# Mutations in a minibinder against a Roadblock/LC7 domain-containing protein

The target is a Roadblock/LC7 domain-containing protein from Myxococcota.

Target sequence: MNWILEDRRSRRSTDRYIALRYQLEHTRGQGGLEALVLADEEGLVVASSGDATVCEELGAVAPLLGSTFLGRSMPPLLRGAEVAVRPVAVYGQNLFLASVGGGVARDAHMSTTKSGVERILVCN

Starting binder sequence: SELERKFKGASLKELKQIYKESVKEYQNLLARFYKAKPSEKGKLRAVIREAEYLLRKVDVLKREAAPKDDMLHFFYHVLYQNTEDLINRTKRKQ

All structures and binding outcomes here are computed predictions, and none is measured.

## Y to R at position 34 and H to F at position 73

In the starting binder, Y34 on helix 2 has no stable partner, while H73 on helix 4 hydrogen-bonds to target E6 and S13 and rests against R9 and S10. The mutant scores far above the starting design and becomes the parent sequence.

R34 forms a salt bridge with target E56, and F73 keeps the packing without the hydrogen bonds. Target D40 trades binder K16 for Y19, and binder K20 and V23 settle against target E42. The new bridge may anchor helix 2, but neither mutation can be credited alone.

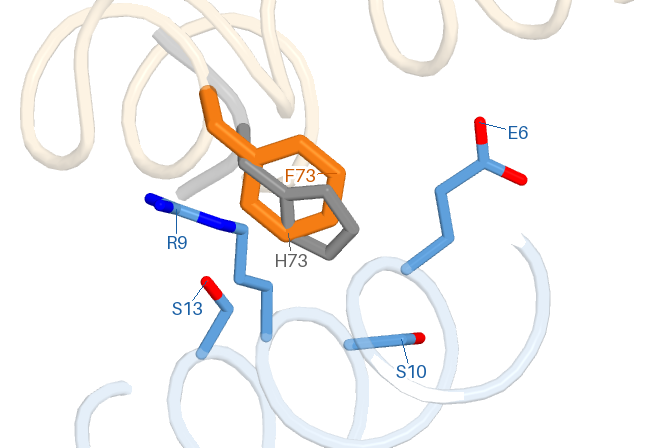
H to F at position 73, with the old side chain gray, the new one orange, and target E6, R9, S10 and S13 blue. Here and below, any dashes link polar atoms that lie close in one sampled model; the discussion ignores those that don't recur across predictions.

## R to N at position 34 and V to Y at position 78

Binder R34 pairs with target E56, and V78 on helix 4 sits against target L44 and V46. Predicted affinity is far lower, so the parent sequence stays. The mutant cannot be placed reliably on the target. Asparagine lacks the charge for a salt bridge, and tyrosine may be too large for the valine's site.

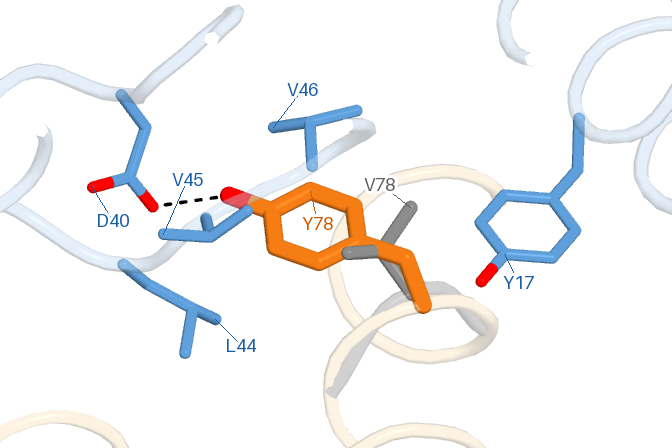
V to Y at position 78, with target Y17, D40, L44, V45 and V46.

## R to H at position 89

R89, on binder helix 4, also forms a salt bridge with target E56. The mutant is inferior by the score and is dropped. H89 finds no lasting partner, and the hydrogen bond from binder Q27 moves from the backbone of target G43 to that of E42. Histidine is probably too short and too weakly charged to hold E56.

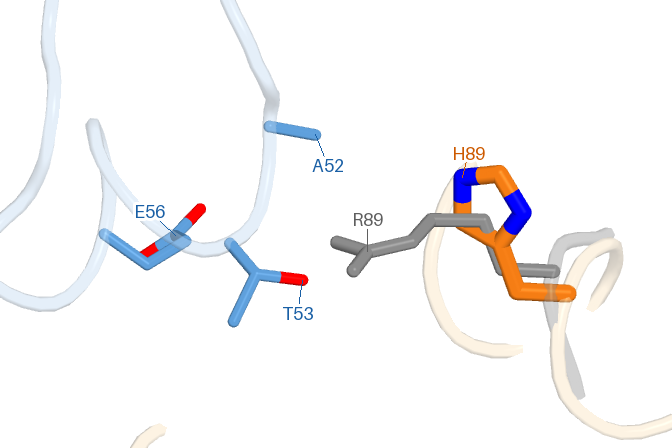
R to H at position 89, near target A52, T53 and E56.

## V to R at position 23 and R to N at position 34

On binder helix 2, V23 lies against target E42 and L44, and R34 bridges to E56. The mutations are predicted to destabilize the complex greatly and are discarded.

R23 gains salt bridges to target D40 and E41, but N34 only grazes E56, and binder K20, Q27 and R63 lose contacts. The new charge pairs apparently do not make up for these losses.

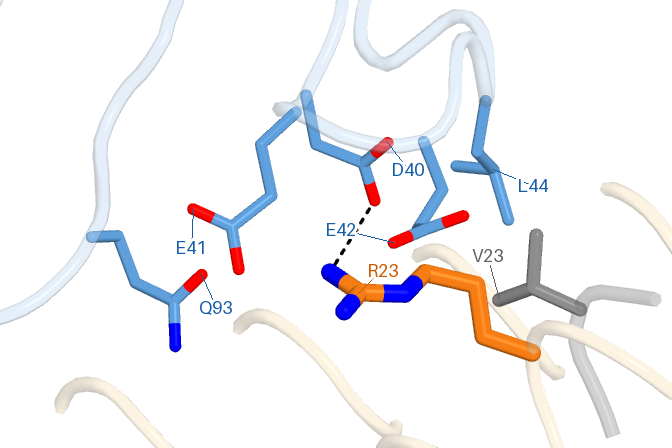
V to R at position 23, among target D40, E41, E42, L44 and Q93.

## N to E at position 28 and Q to K at position 81

Neither N28 on binder helix 2 nor Q81 on helix 4 touches the target consistently. Predicted affinity is higher, and both mutations enter the parent sequence. E28 still has no partner and K81 only brushes target Y17, so the contacts do not explain the gain.

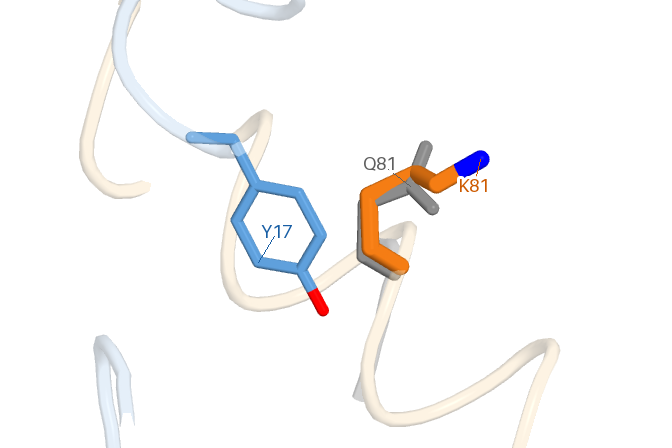
Q to K at position 81, beside target Y17.

## H to Y at position 77 and V to W at position 78

On binder helix 4, H77 touches target S13 and hydrogen-bonds to T14, while V78 covers L44 and V46. This mutant scores far below the parent sequence, which is retained.

Y77 preserves the histidine's contacts and adds target S10, whereas W78 leaves L44 and V46 for Y17. Binder F74 also loses target L20. Tryptophan may not fit the valine's hydrophobic site, although its effect is not isolated.

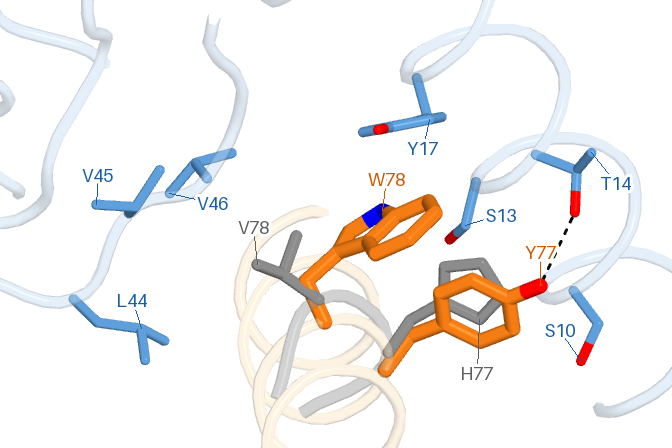
H to Y at position 77 and V to W at position 78, with target S13, T14, Y17, L44 and V46.

## R to K at position 34 and H to N at position 77

Binder R34 pairs with target E56, and H77 contacts target S13 and T14. The mutant is inferior by the score and is not kept. K34 maintains the salt bridge, while N77 hydrogen-bonds to S13 instead of T14 and gives up the ring's packing. That lost surface may matter, though lysine could also contribute.

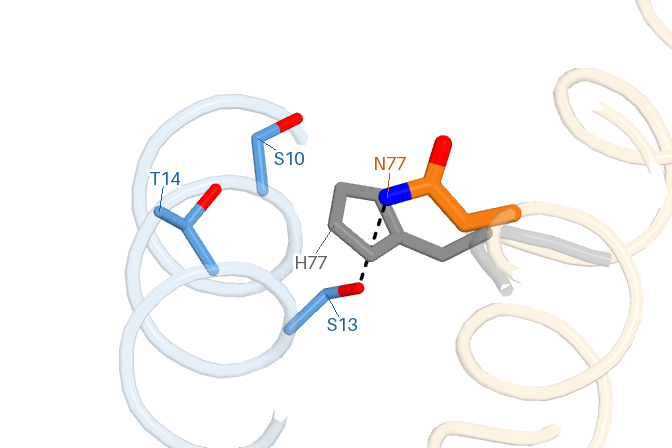
H to N at position 77, facing target S10, S13 and T14.

## Y to I at position 19 and K to H at position 20

Y19 on binder helix 2 hydrogen-bonds to D40 in a target loop and lies against D40 and E42. Binder K20 also touches E42. Predicted affinity is much lower, leaving the parent sequence unchanged.

H20 hydrogen-bonds to E42, but I19 has no steady hold on the loop, plausibly because it lacks the reach and hydroxyl of tyrosine.

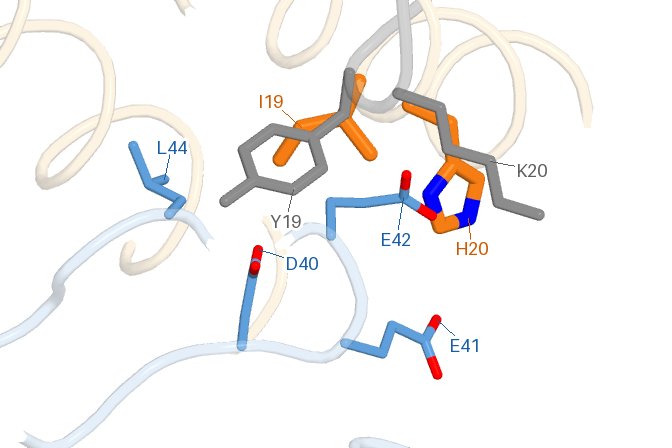
Y to I at position 19 and K to H at position 20, with target D40, E41, E42 and L44.

## Y to E at position 19

This mutation alters only binder Y19, the partner of target D40 and E42. It is predicted to destabilize the complex severely and is set aside. No dependable binding arrangement emerges. Glutamate removes the ring and its hydrogen-bond donor, and its charge probably repels the acidic loop.

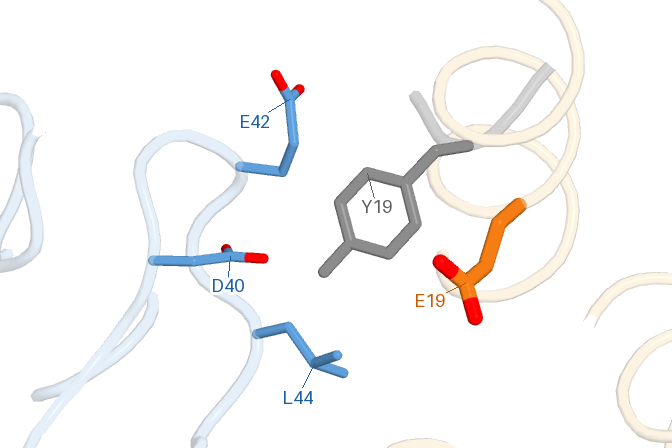
Y to E at position 19, laid onto the parent's pose beside target D40, E42 and L44.

## D to W at position 70

D70 on binder helix 4 forms salt bridges with target R9 and R16. The mutant is far inferior by the score, and the parent sequence stands. Its placement on the target is uncertain, but a bulky neutral ring is likely a poor substitute for a small acid between arginines.

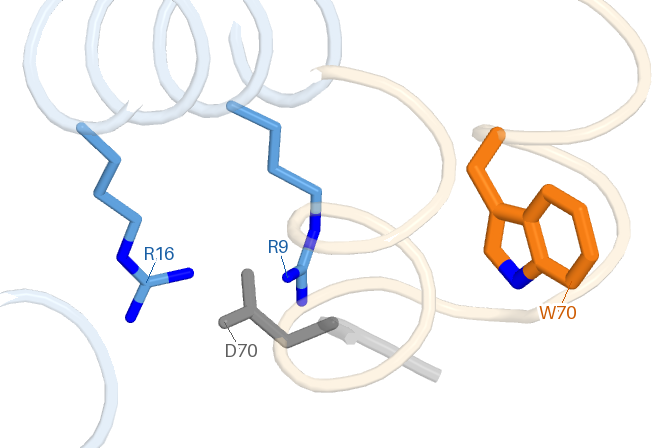
D to W at position 70, laid onto the parent's pose with target R9 and R16.

## E to N at position 28 and R to K at position 34

Binder E28 has no regular target contact, while R34 bridges to target E56. The pair scores far below the parent sequence and is dropped.

N28 remains unengaged, and this time K34 loses the bridge. Binder K16 replaces Y19 at target D40, as in the starting design. Lysine may hold helix 2 less reliably than arginine, though the reversion at position 28 could share the blame.

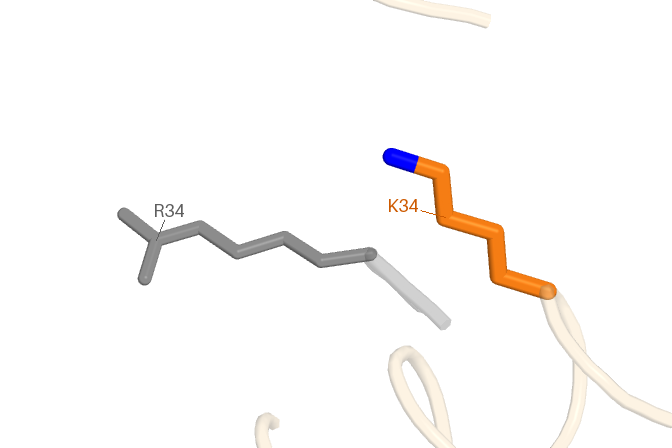
R to K at position 34, with the old binder laid onto the new pose and no target residue near enough to draw.

## F to L at position 74

F74 on binder helix 4 nestles among target S13, R16, Y17, L20, V46 and L121. Predicted affinity is lower with leucine, so phenylalanine stays. L74 reaches only S13, and binder H77 loses its hydrogen bond to target T14. Hydrophobicity alone seems insufficient, since this pocket probably needs the larger ring to fill it.

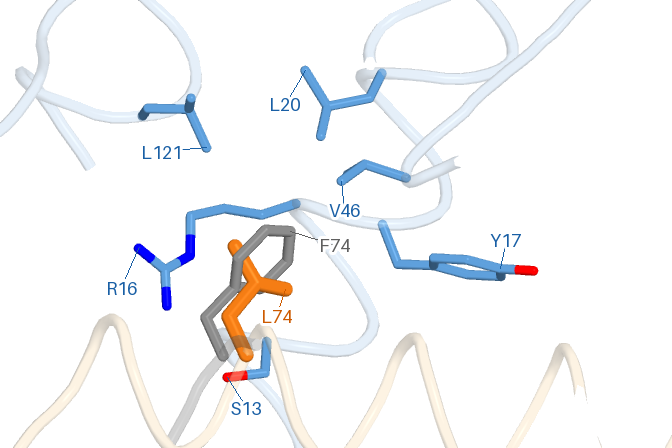
F to L at position 74, among target S13, R16, Y17, L20, V46 and L121.

## E to K at position 50 and H to F at position 77

E50 on binder helix 3 has no consistent partner, whereas H77 touches target S13 and hydrogen-bonds to T14. The mutant is far inferior by the score and is discarded.

F77 lies along target S13, T14 and Y17, and K50 stays out of contact. Target D40 again switches from binder Y19 to K16. The contacts at the mutated positions do not explain so large a decline.

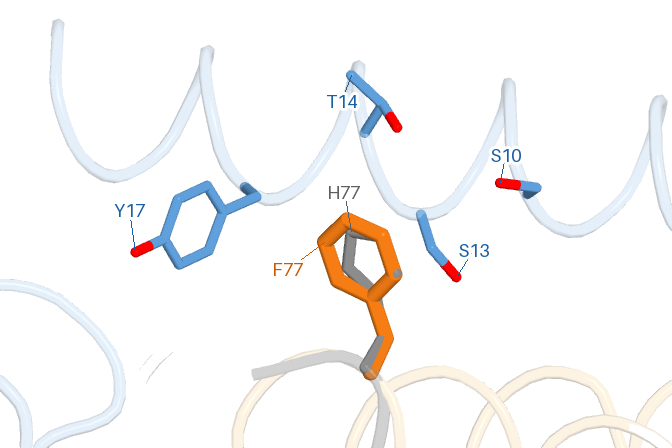
H to F at position 77, with target S10, S13, T14 and Y17.

## K to W at position 81 and R to N at position 89

Binder K81 skims target Y17, and R89 pairs with target E56. These mutations are predicted to destabilize the complex strongly, and neither is kept.

W81 rests against Y17, but N89 disengages and binder Y19 loses target D40. The decline is consistent with the earlier cost of removing R89, although tryptophan may add a penalty.

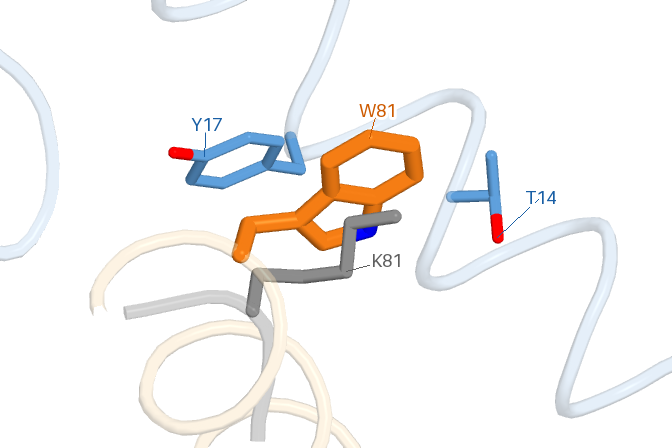
K to W at position 81, near target T14 and Y17.

## H to F at position 77

Binder H77, which contacts target S13 and hydrogen-bonds to T14, now changes alone. The mutant is superior by the score and becomes the parent sequence.

F77 spreads over target S13, T14 and Y17, and binder K62 gains a salt bridge to target E6. Broader packing on this target helix apparently outweighs the lost hydrogen bond. The comparison also implicates E to K at position 50 in the earlier double mutant's decline, perhaps through an effect on the binder's fold or charge.

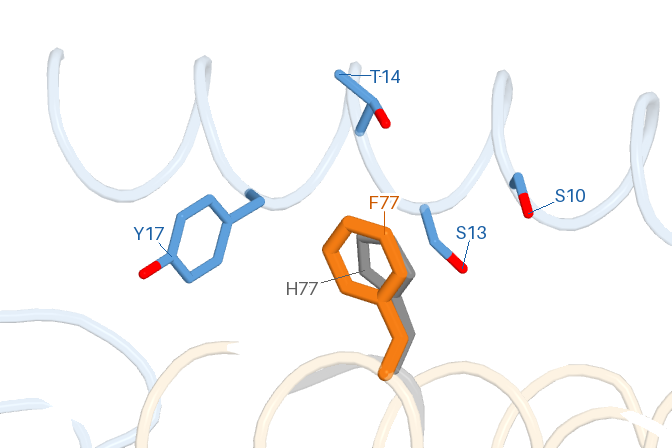
H to F at position 77, alongside target S10, S13, T14 and Y17.

## P to L at position 67 and R to I at position 89

P67 on binder helix 3 lightly meets target L5, and R89 bridges to target E56. Predicted affinity is far lower, so the parent sequence remains.

L67 just reaches target R9, I89 has no stable partner, and the binder shifts, losing the contacts of Y19 with target D40 and K20 with E42. Both the missing charge and the loss of proline's backbone constraint could contribute.

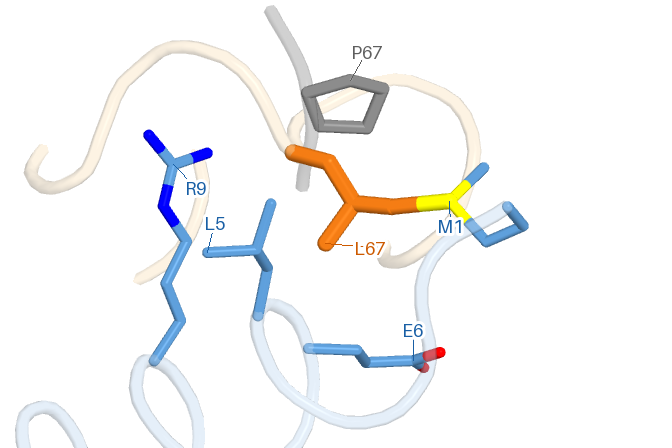
P to L at position 67, near target M1, L5, E6 and R9.

## A to I at position 66 and D to Q at position 70

The backbone of A66 on binder helix 3 hydrogen-bonds to target R9, and D70 now pairs with target R9, R12 and R16. The mutant scores far below the parent sequence and is set aside. Its modelled position is too uncertain to assign contacts. Glutamine cannot balance the arginines' charge, and isoleucine may crowd the end of helix 3.

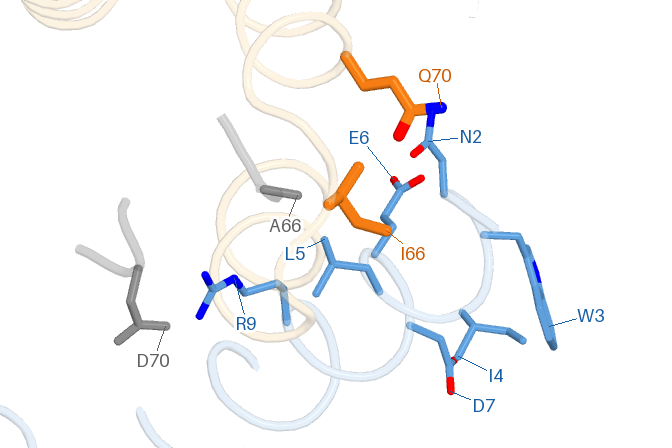
A to I at position 66 and D to Q at position 70, laid onto the parent's pose with target N2 through D7 and R9.

## A to V at position 66 and K to L at position 81

Binder A66 holds target R9 through its backbone, and K81 now leans on target Y17. The mutant is far inferior by the score and is not carried forward.

L81 keeps the contact with Y17, but V66 scarcely meets R9, the binder moves, and its K62 loses target E6. A branched side chain at position 66 may disturb the backbone, though neither mutation there is tested alone.

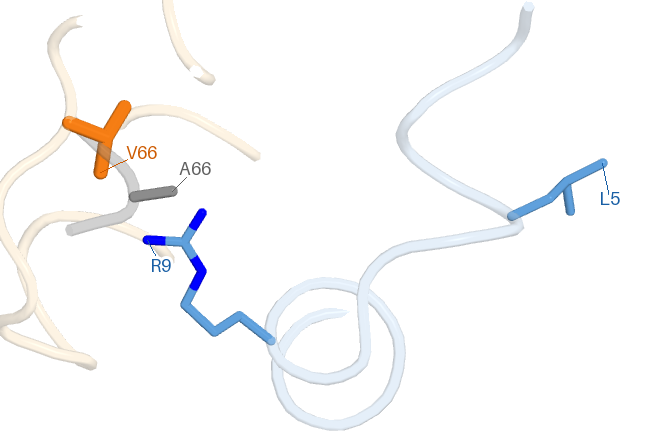
A to V at position 66, beside target L5 and R9.

## The final design and what the target wants

The best design overall carries N to E at position 28, Y to R at position 34, H to F at positions 73 and 77, and Q to K at position 81. It scores far above the starting design, and its interface is predicted with confidence.

Final binder sequence: SELERKFKGASLKELKQIYKESVKEYQELLARFRKAKPSEKGKLRAVIREAEYLLRKVDVLKREAAPKDDMLFFFYFVLYKNTEDLINRTKRKQ

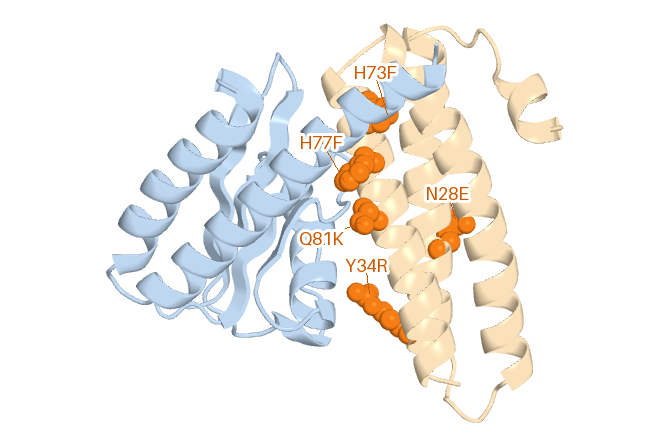
The final complex, with the target pale blue, the binder pale orange and side chains that differ from the start as orange spheres.

The predictions favor an aromatic face on binder helix 4, with F73 and F77 along the target helix spanning E6 to Y17, and F74 filling the pocket that extends to L20, V46 and L121. Beside them, binder V78 and L79 supply aliphatic packing around target L44.

Around this core, they favor complementary polar groups: an acid at binder position 70 for target R9, R12 and R16, arginines at 34 and 89 for target E56, and tyrosine at 19 for target D40 and E42. Binder E28 and K81 help as a pair, for unclear reasons.

They disfavor an acid at binder position 19, tryptophan at 70, a smaller side chain at 74, loss of arginine at 89 and, at least alongside F77, lysine at 50. Large rings at 78 and branched residues at 66 also look best avoided, although that evidence comes only from double mutants.